The starting design was a helical minibinder of 92 residues, set against a DUF4258 domain-containing protein from Ureaplasma diversum.

Target: MSYYGIIKYKLTDHAISRLKQREPKFKDMSNIMISAHINQRLNNIRPAYTDTNGYLVYIDPYNHGYSFLINQDNIVITYTKRSINKGDFYAKRRW

Starting binder: NNARRDRRQMIRLLRQMERVLVRLLRRLGLPGAAAAVAAGAGGNTDAQMARRYRRIKRYTSRLAQETDDADVDLLAFLLDEYRATLARYRAQ

Predicted structure:
């Protein structure tokens, strides 16, 4: 029964691709299994904040360096690392 | 009906991508690039929309070479959504 749990969140192909890039164990899983695993992570937490684009930001409880961006319809847009400020980018200034 | 819906979605996606990109460029200390994107926004003829898409794609690609920022990742997603929507629009 609870092996599959409640499926509340729908993953985009983009989110699945990012998950596979950033957590190698998902490369061996079907999309259905990935969805079940991610829903298990998300069903037990609340969003940490709303970002400036209006997306809900959920910190991955299994990998605190990464977050899920989720829209108001419970669609997981992406799985992303918080990365840079202005100072870091200035070191690569070529614009 | 479906063509009109897809075209409206393309317009919404372009506007969203431009807002995200302008804010990102300002946050990264590139106000000149942000102004260029903002100045090129608007206009919904097929040619204008194609130019807007190409500009957004070019900036996003250059930024992706230099950073793994969350807004760059979001722009990549939105560009893919635009391309999929455009393909549906053209099939009609």
């Amino acid at each position: 029964m609870s092996y599959y749990g409640i499926i509340k969140y729908k993953l985009t192909d983009h989110a699945i691709s990012r998950l596979k890039q950033r957590e190698p164990k998902f490369k061996d899983m079907s999309n259905i299994m990935i969805s079940a695993h991610i829903n298990q992570r998300l069903n037990n937490i609340r969003p940490a904040y709303t970002d400036t684009n209006g997306y809900l930001v959920y910190i991955d409880p299994y990998n605190h360096g990464y977050s899920f961006l989720i829209n108001q319809d419970n669609i997981v847009i992406t799985y992303t690392k918080r990365s840079i400020n202005k100072g870091d980018f200035y070191a690569k200034r070529r614009w | 009906n479906n063509a009109r819906r897809d075209r409206r979605q393309m317009i919404r996606l372009l506007r969203q991508m431009e807002r995200v990109l302008v804010r990102l460029l300002r946050r990264l200390g590139l106000p000149g690039a942000a102004a260029a994107v903002a100045a090129g926004a608007g206009g919904n003829t097929d040619a204008q929309m194609a130019r807007r898409y190409r500009r957004i794609k070019r900036y996003t690609s250059r930024l992706a070479q230099e950073t793994d920022d969350a807004d760059v990742d979001l722009l990549a997603f939105l560009l893919d959504e635009y391309r999929a929507t455009l393909a549906r629009y053209r099939a009609q």

The binder's fourth helix lay across the target's H14 and R18 and the strands bearing Y55, I77 and T78. Its first helix reached N53, Y55 and I84, while its third helix and the loop after the first gathered around F89 and W95 in the target's tail. All structures and binding effects described here were computed, and none was measured. Each mutant was built on, and compared with, the best design so far, the incumbent.

## Mutant 1: A70E

The binder's A70, in helix 4, only grazed the target's stretch from T80 to S83. A70E was predicted to diminish binding. No reliable pose emerged, so the cause was uncertain, though a charge may have been hard to accommodate there.

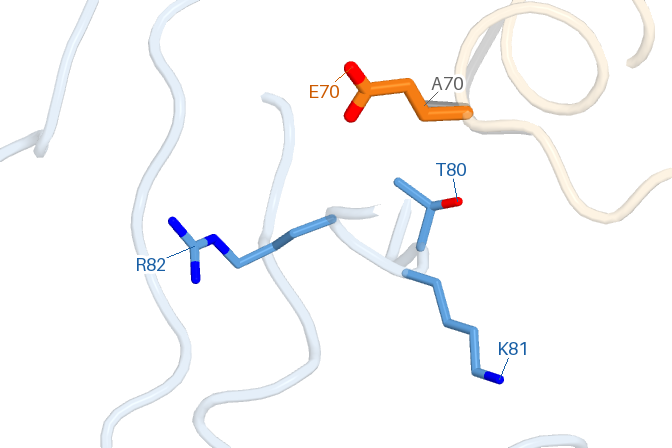
A70E near the target's T80, K81 and R82, with the old side chain gray, the new one orange and target residues blue. These views use one predicted model apiece and draw its polar contacts as dashes; a bond that most other predictions lack is treated as absent in the text.

## Mutant 2: D73E

D73, also in helix 4, formed a salt bridge with the target's R18 and hydrogen bonds with H14 and T78. D73E ranked far lower, and the complex could not be modelled with confidence. Glutamate keeps the charge but adds a methylene, suggesting that reach mattered in this polar site.

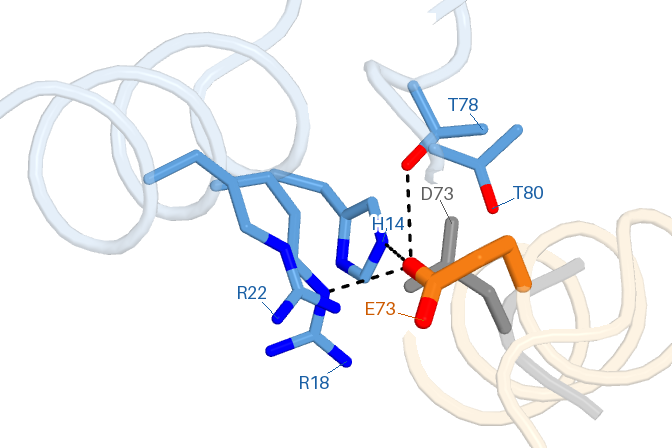
D73E beside the target's H14, R18, R22, T78 and T80.

## Mutant 3: L30R

From the loop after helix 1, L30 rested against the target's F89 and W95. L30R left predicted binding about the same, and the incumbent stayed. Arginine only brushed W95, and the binder's R27, L28 and T67 lost hold of the target's I84. The contacts did not explain why this cost so little.

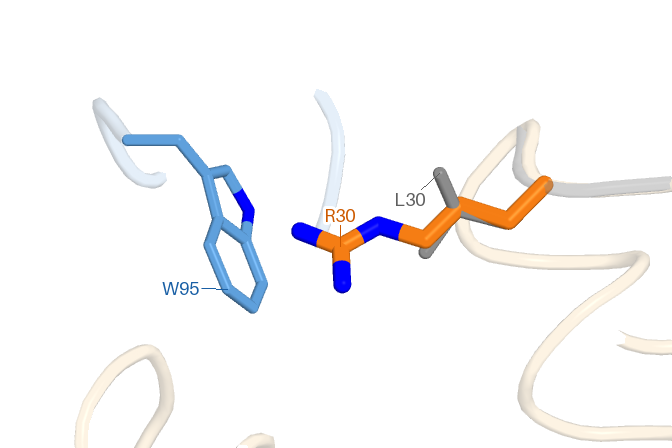
L30R near the target's W95, with the old binder laid onto the new pose.

## Mutant 4: E66V

E66, in helix 3, lay against the target's F89 and K92. The calculation strongly disfavored E66V and gave no dependable pose. A short, branched valine may have lacked the reach and polarity to engage the tail, and it also suits a helix less well.

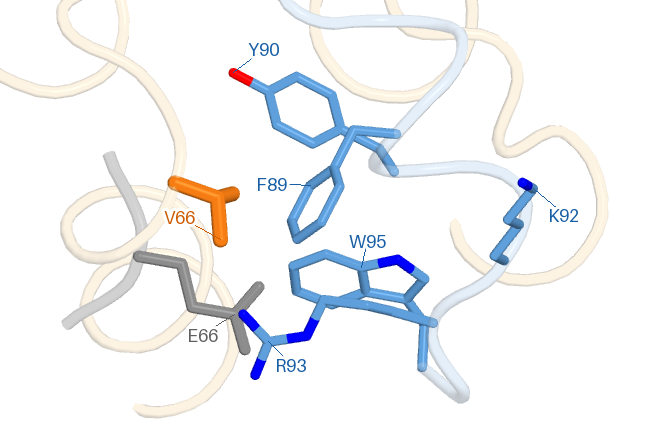
E66V with the target's F89, Y90, K92, R93 and W95.

## Mutant 5: A70Q+A76S+F77Y

All these replacements lay in helix 4. A70 skimmed the target's T80 to S83, A76 skimmed H14 and R18, and F77 packed against T12, H14 and I77. The mutant was predicted to bind far better and became the incumbent.

Q70 hydrogen-bonded to the target's D51, nestled against L69, T80, R82 and S83, and made a backbone hydrogen bond with K81. S76 hydrogen-bonded to the target's R18, Y77 kept the earlier ring's partners, and the binder's R62 reached the backbone of R93. Neutral polar groups probably filled underused space, although no single replacement could be credited. The target's acidic D51 might also explain why glutamate had fared poorly at binder position 70.

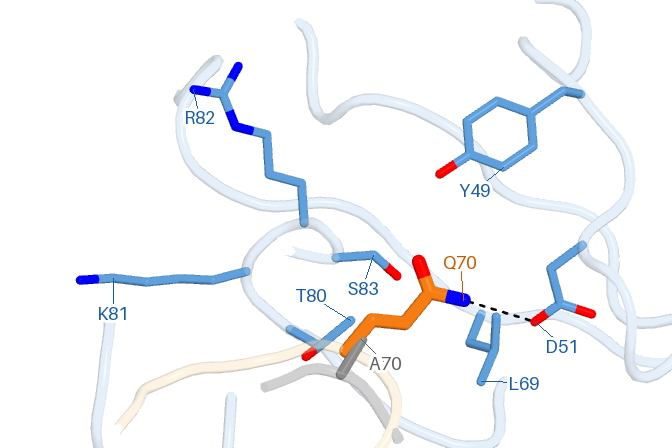
A70Q among the target's D51, L69, T80, K81, R82 and S83.

## Mutant 6: D69L

In the loop before helix 4, the binder's D69 touched the target's S83 and I84 and hydrogen-bonded to the I84 backbone. D69L was expected to reduce affinity. Leucine made only glancing contact with T80 and S83, and the binder's R27 and L28 let go of I84. The missing hydrogen bond acceptor was a likely cause.

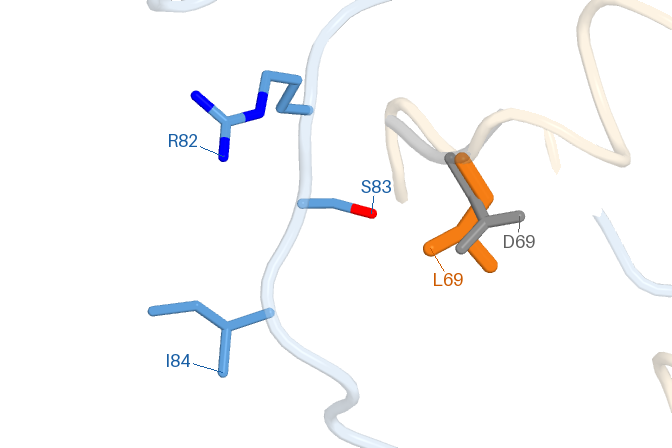
D69L near the target's R82, S83 and I84.

## Mutant 7: V20T+L28K+L30Y

In helix 1, V20 grazed the target's N53 and L28 packed against I84 and F89, while nearby L30 met F89 and W95. This combination ranked far lower, with no trustworthy pose. Since position 30 had tolerated arginine, a charged lysine on the hydrophobic patch was a plausible but unproven culprit.

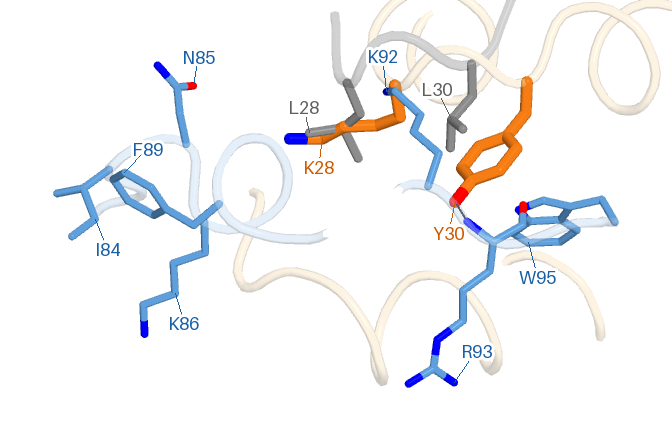
L30Y and L28K with the target's I84, F89 and W95.

## Mutant 8: D68L+D69E+Q70R

The binder's D68 formed a salt bridge with the target's K81, D69 bonded to the I84 backbone, and Q70 bonded to D51 and K81. Replacing them together was predicted to diminish binding sharply. L68 scarcely met K81, E69 merely leaned on I84, and R70 lay against the target's V57 and L69. Stripping this segment of its polar links probably outweighed the new packing.

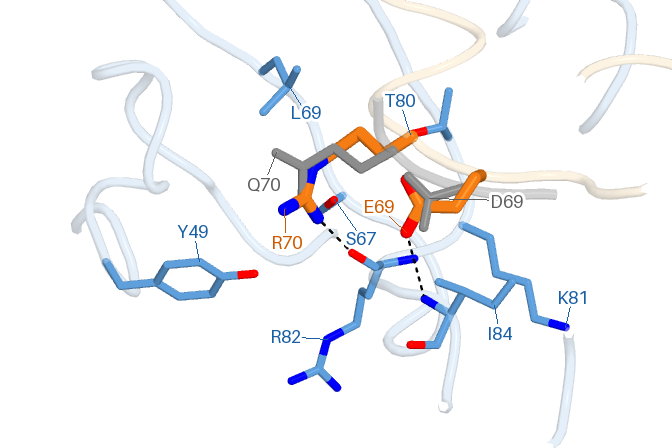
Q70R and D69E near the target's L69, T80, K81 and I84.

## Mutant 9: L74R+Y77L

In helix 4, L74 sat against the target's N53, Y55 and L69, and Y77 against T12, H14 and I77. The pair was predicted to bind far worse and could not be placed reliably. Burying a charge, removing an aromatic ring, or both could have been responsible.

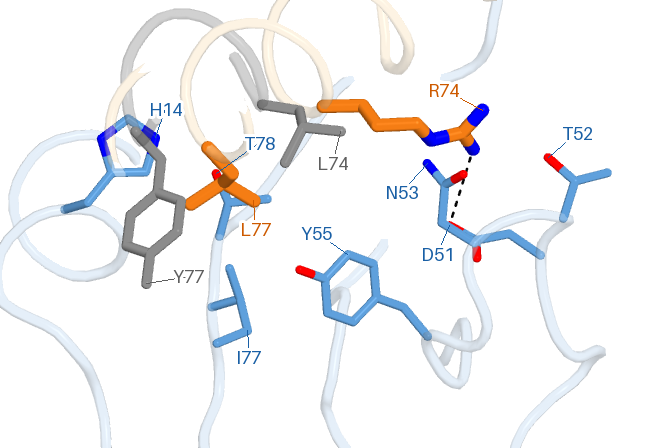
L74R and Y77L with the target's H14, N53, Y55 and I77.

## Mutant 10: Q16R+V20I

Along helix 1, Q16 hydrogen-bonded to the target's Y55, and V20 lightly touched N53. The mutant ranked lower. R16 kept the bond and added packing on Y55, and I20 settled against N53, but the binder's R62 lost the target's R93. The local gains did not explain the result, and may have come at the tail's expense.

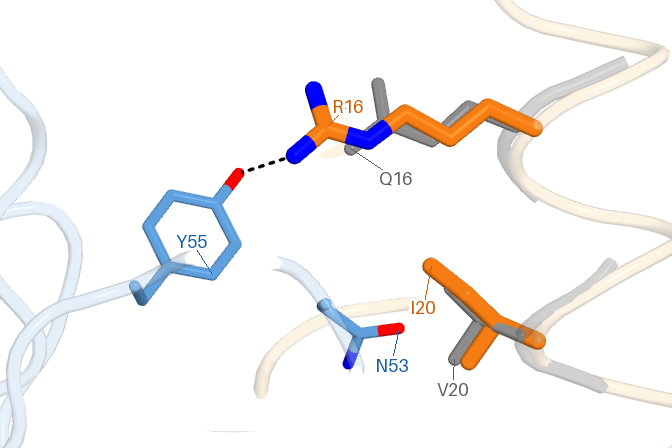
Q16R and V20I beside the target's N53 and Y55.

## Mutant 11: R62I+D69E+Y77R

R62, in helix 3, bonded to the backbone of the target's R93 and R94 and lay on W95. The binder's D69 held the I84 backbone, and Y77 covered T12, H14 and I77. The calculation heavily disfavored this mutant, leaving its pose uncertain. Isoleucine cannot supply arginine's side-chain hydrogen bonds, but the other replacements could equally have contributed.

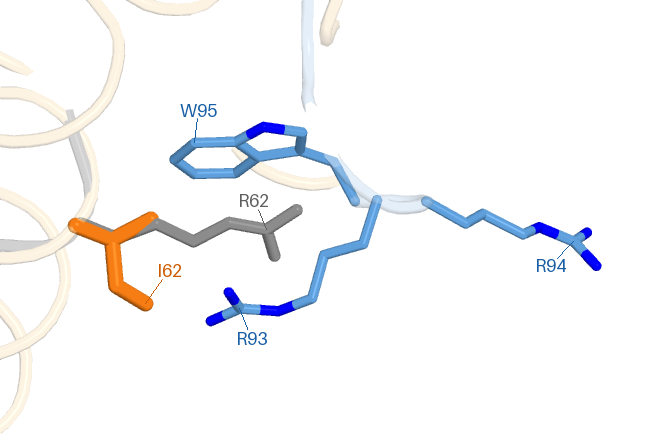
R62I by the target's R93, R94 and W95, with the mutant laid onto the earlier pose.

## Mutant 12: Q16P

Q16P altered the helix 1 residue that hydrogen-bonded to the target's Y55. It was expected to reduce affinity greatly. Proline made no lasting target contact, and the binder shifted, its R27 leaving the target's I84 and K86 for T52. Lacking a backbone amide hydrogen, proline probably distorted the helix.

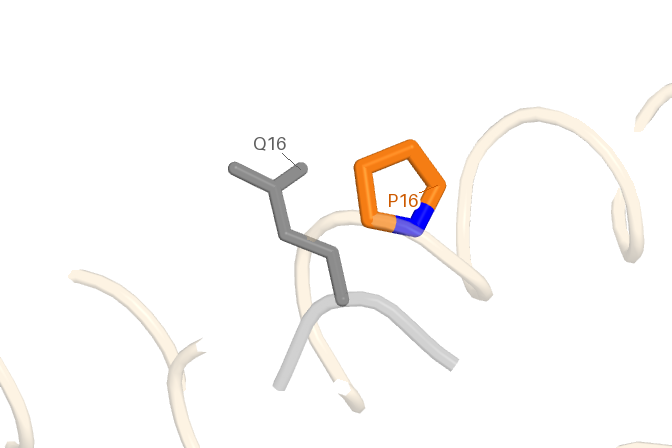
Q16P, with the old binder laid onto the new pose and no target residue close enough to draw.

## Mutant 13: L74W+Y77F

L74 packed against the target's N53, Y55 and L69, and Y77 against T12, H14 and I77. This mutant ranked far lower and had no convincing pose. Phenylalanine had fitted at position 77 in the starting design, so crowding by the bulky tryptophan seemed the likelier cause.

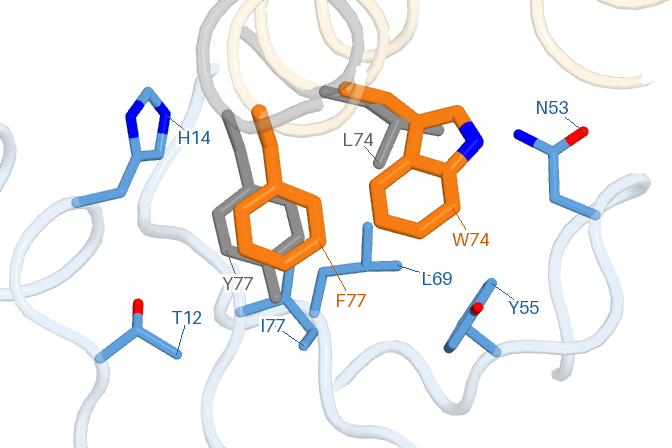
L74W and Y77F among the target's T12, H14, N53, Y55, L69 and I77.

## Mutant 14: A33L+R62V+D73K

A33, in helix 2, brushed the target's W95, and R62 gripped R93 through W95. The binder's D73 now formed salt bridges with R18 and R22 and a hydrogen bond with T80. The mutant was predicted to bind far worse, with no credible pose. Lysine facing the target's arginines would be repelled, though that effect was not isolated.

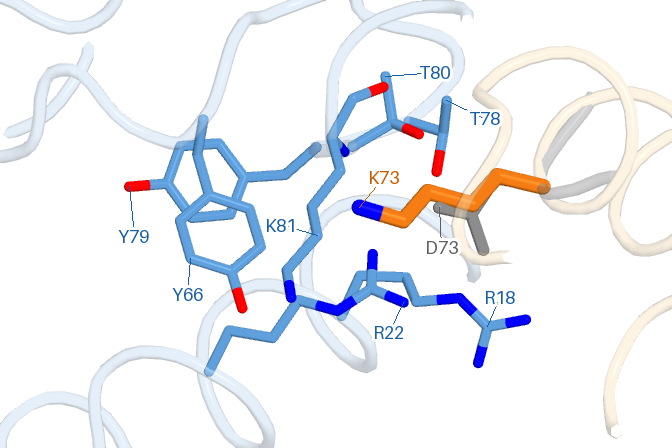
D73K near the target's R18, R22, T78 and T80, with the mutant laid onto the earlier pose.

## Mutant 15: V20I+Q70P+L74I

V20 grazed the target's N53, Q70 bonded to D51 and K81, and L74 lay on N53, Y55 and L69. The calculation disfavored the combination. I20 gained packing on N53, while I74 kept only Y55 and L69. P70 touched the target's L69 and T80 but lacked glutamine's hydrogen bonds, a possible source of the decline.

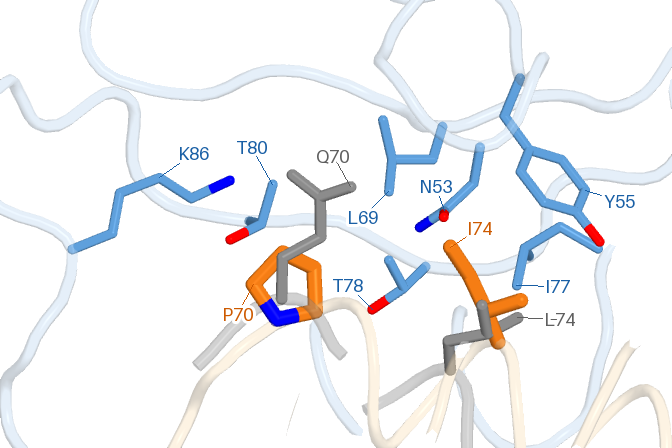
Q70P and L74I with the target's N53, Y55, L69 and T80.

## Mutant 16: Y59I+D73E

Y59, in helix 3, rested on the target's W95, and D73 paired with R18 and R22. Together the replacements were predicted to diminish binding severely. I59 still met W95. E73 kept R18 and bonded to H14 and T78, but lost the R22 salt bridge and the hydrogen bond to T80. As in mutant 2, the longer acid may have fitted poorly.

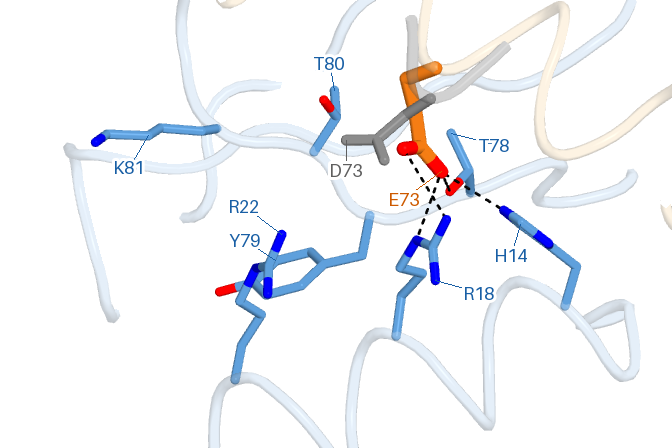
D73E among the target's H14, R18, R22, T78 and T80.

## Mutant 17: R27Q+D80E

R27, in helix 1, bonded to the backbone of the target's I84 and K86, while D80, in helix 4, hardly reached H14. The mutant was predicted to bind worse. E80 gained a hydrogen bond to H14, but Q27 only leaned on K86, and the binder's R62 lost its bond to R93. The new contacts apparently failed to repay those losses.

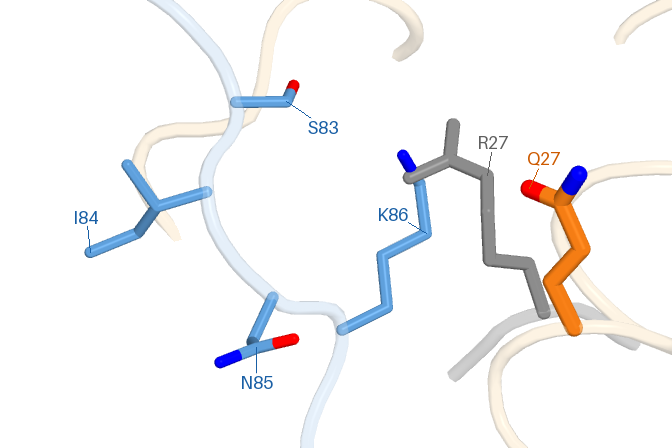
R27Q beside the target's S83, I84, N85 and K86.

## Mutant 18: D68E+L74V

The binder's loop residue D68 paired with the target's K81, and L74 packed against N53, Y55 and L69. This pair was expected to enhance affinity and became the incumbent. E68 kept K81, added a salt bridge to R22 and hydrogen-bonded to the target's Y66, while V74 touched only Y55. Longer reach at 68 or less bulk at 74 may have helped, even as the binder's R62 lost its bonds to the tail.

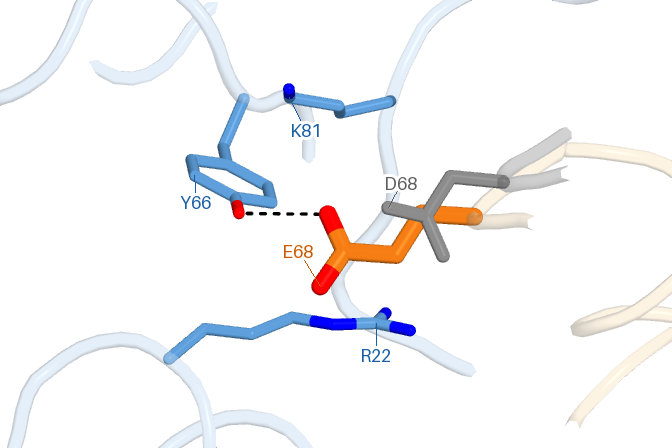
D68E with the target's R22, Y66 and K81.

## Mutant 19: E68S

The binder's E68 linked the target's R22, K81 and Y66. E68S was predicted to boost binding and took over as incumbent. Serine gave up those partners and hydrogen-bonded to the target's D88. The binder's R62 regained R93 and E66 formed a backbone hydrogen bond with Y90, while R27 and L28 released I84. The salt bridges were evidently dispensable, and a small neutral residue perhaps let the tail settle closer.

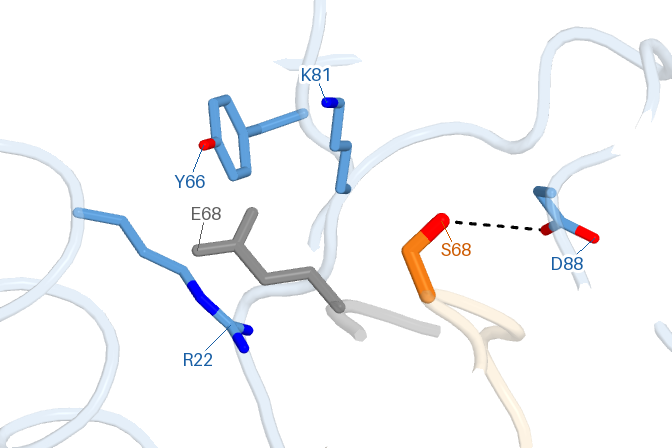
E68S near the target's R22, Y66, K81 and D88.

## What the predictions favored

The best design came from mutant 19 and carried D68S+A70Q+L74V+A76S+F77Y. It ranked far higher than the start, with a confidently modelled interface.

Final binder: NNARRDRRQMIRLLRQMERVLVRLLRRLGLPGAAAAVAAGAGGNTDAQMARRYRRIKRYTSRLAQETSDQDVDVLSYLLDEYRATLARYRAQ

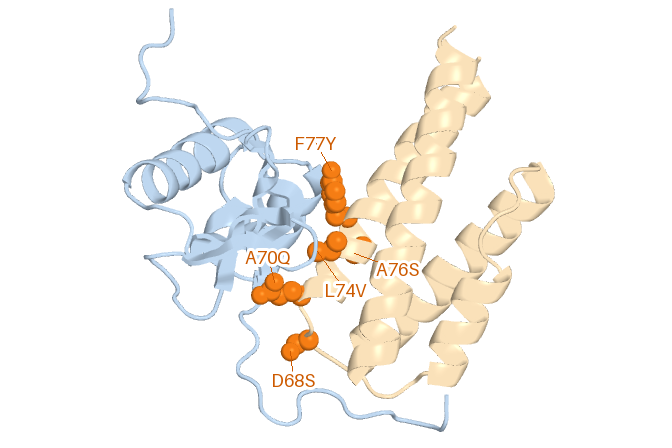
The final complex, with the target pale blue, the binder pale orange and side chains that differ from the start as orange spheres.

Along binder helix 4, the predictions favored a short acid, D73, facing the target's R18 and R22, and an aromatic ring at 77 over T12, H14 and I77. They also favored neutral polar residues at 70, against the target's T80, and at 76, by R18, and a compact hydrophobic residue at 74, on Y55, although these arrived only in combinations. In the preceding loop, serine at 68 suited the target's D88, and aspartate outranked leucine at 69.

The target's F89 and W95 formed the other anchor, enclosed by the binder's L25, L28, L30, Y59 and L63, with the long polar R62 and E66 bonding to the tail's backbone. The binder's R23 and D71 supplied hydrogen bonds to the target's N53.

The calculations argued against lengthening D73, or placing glutamate at 70, valine at 66 or proline at 16. Less directly, they warned against positive charge at 73, bulk or charge at 74, and losing the ring at 77. Added contacts alone did not ensure better predicted binding.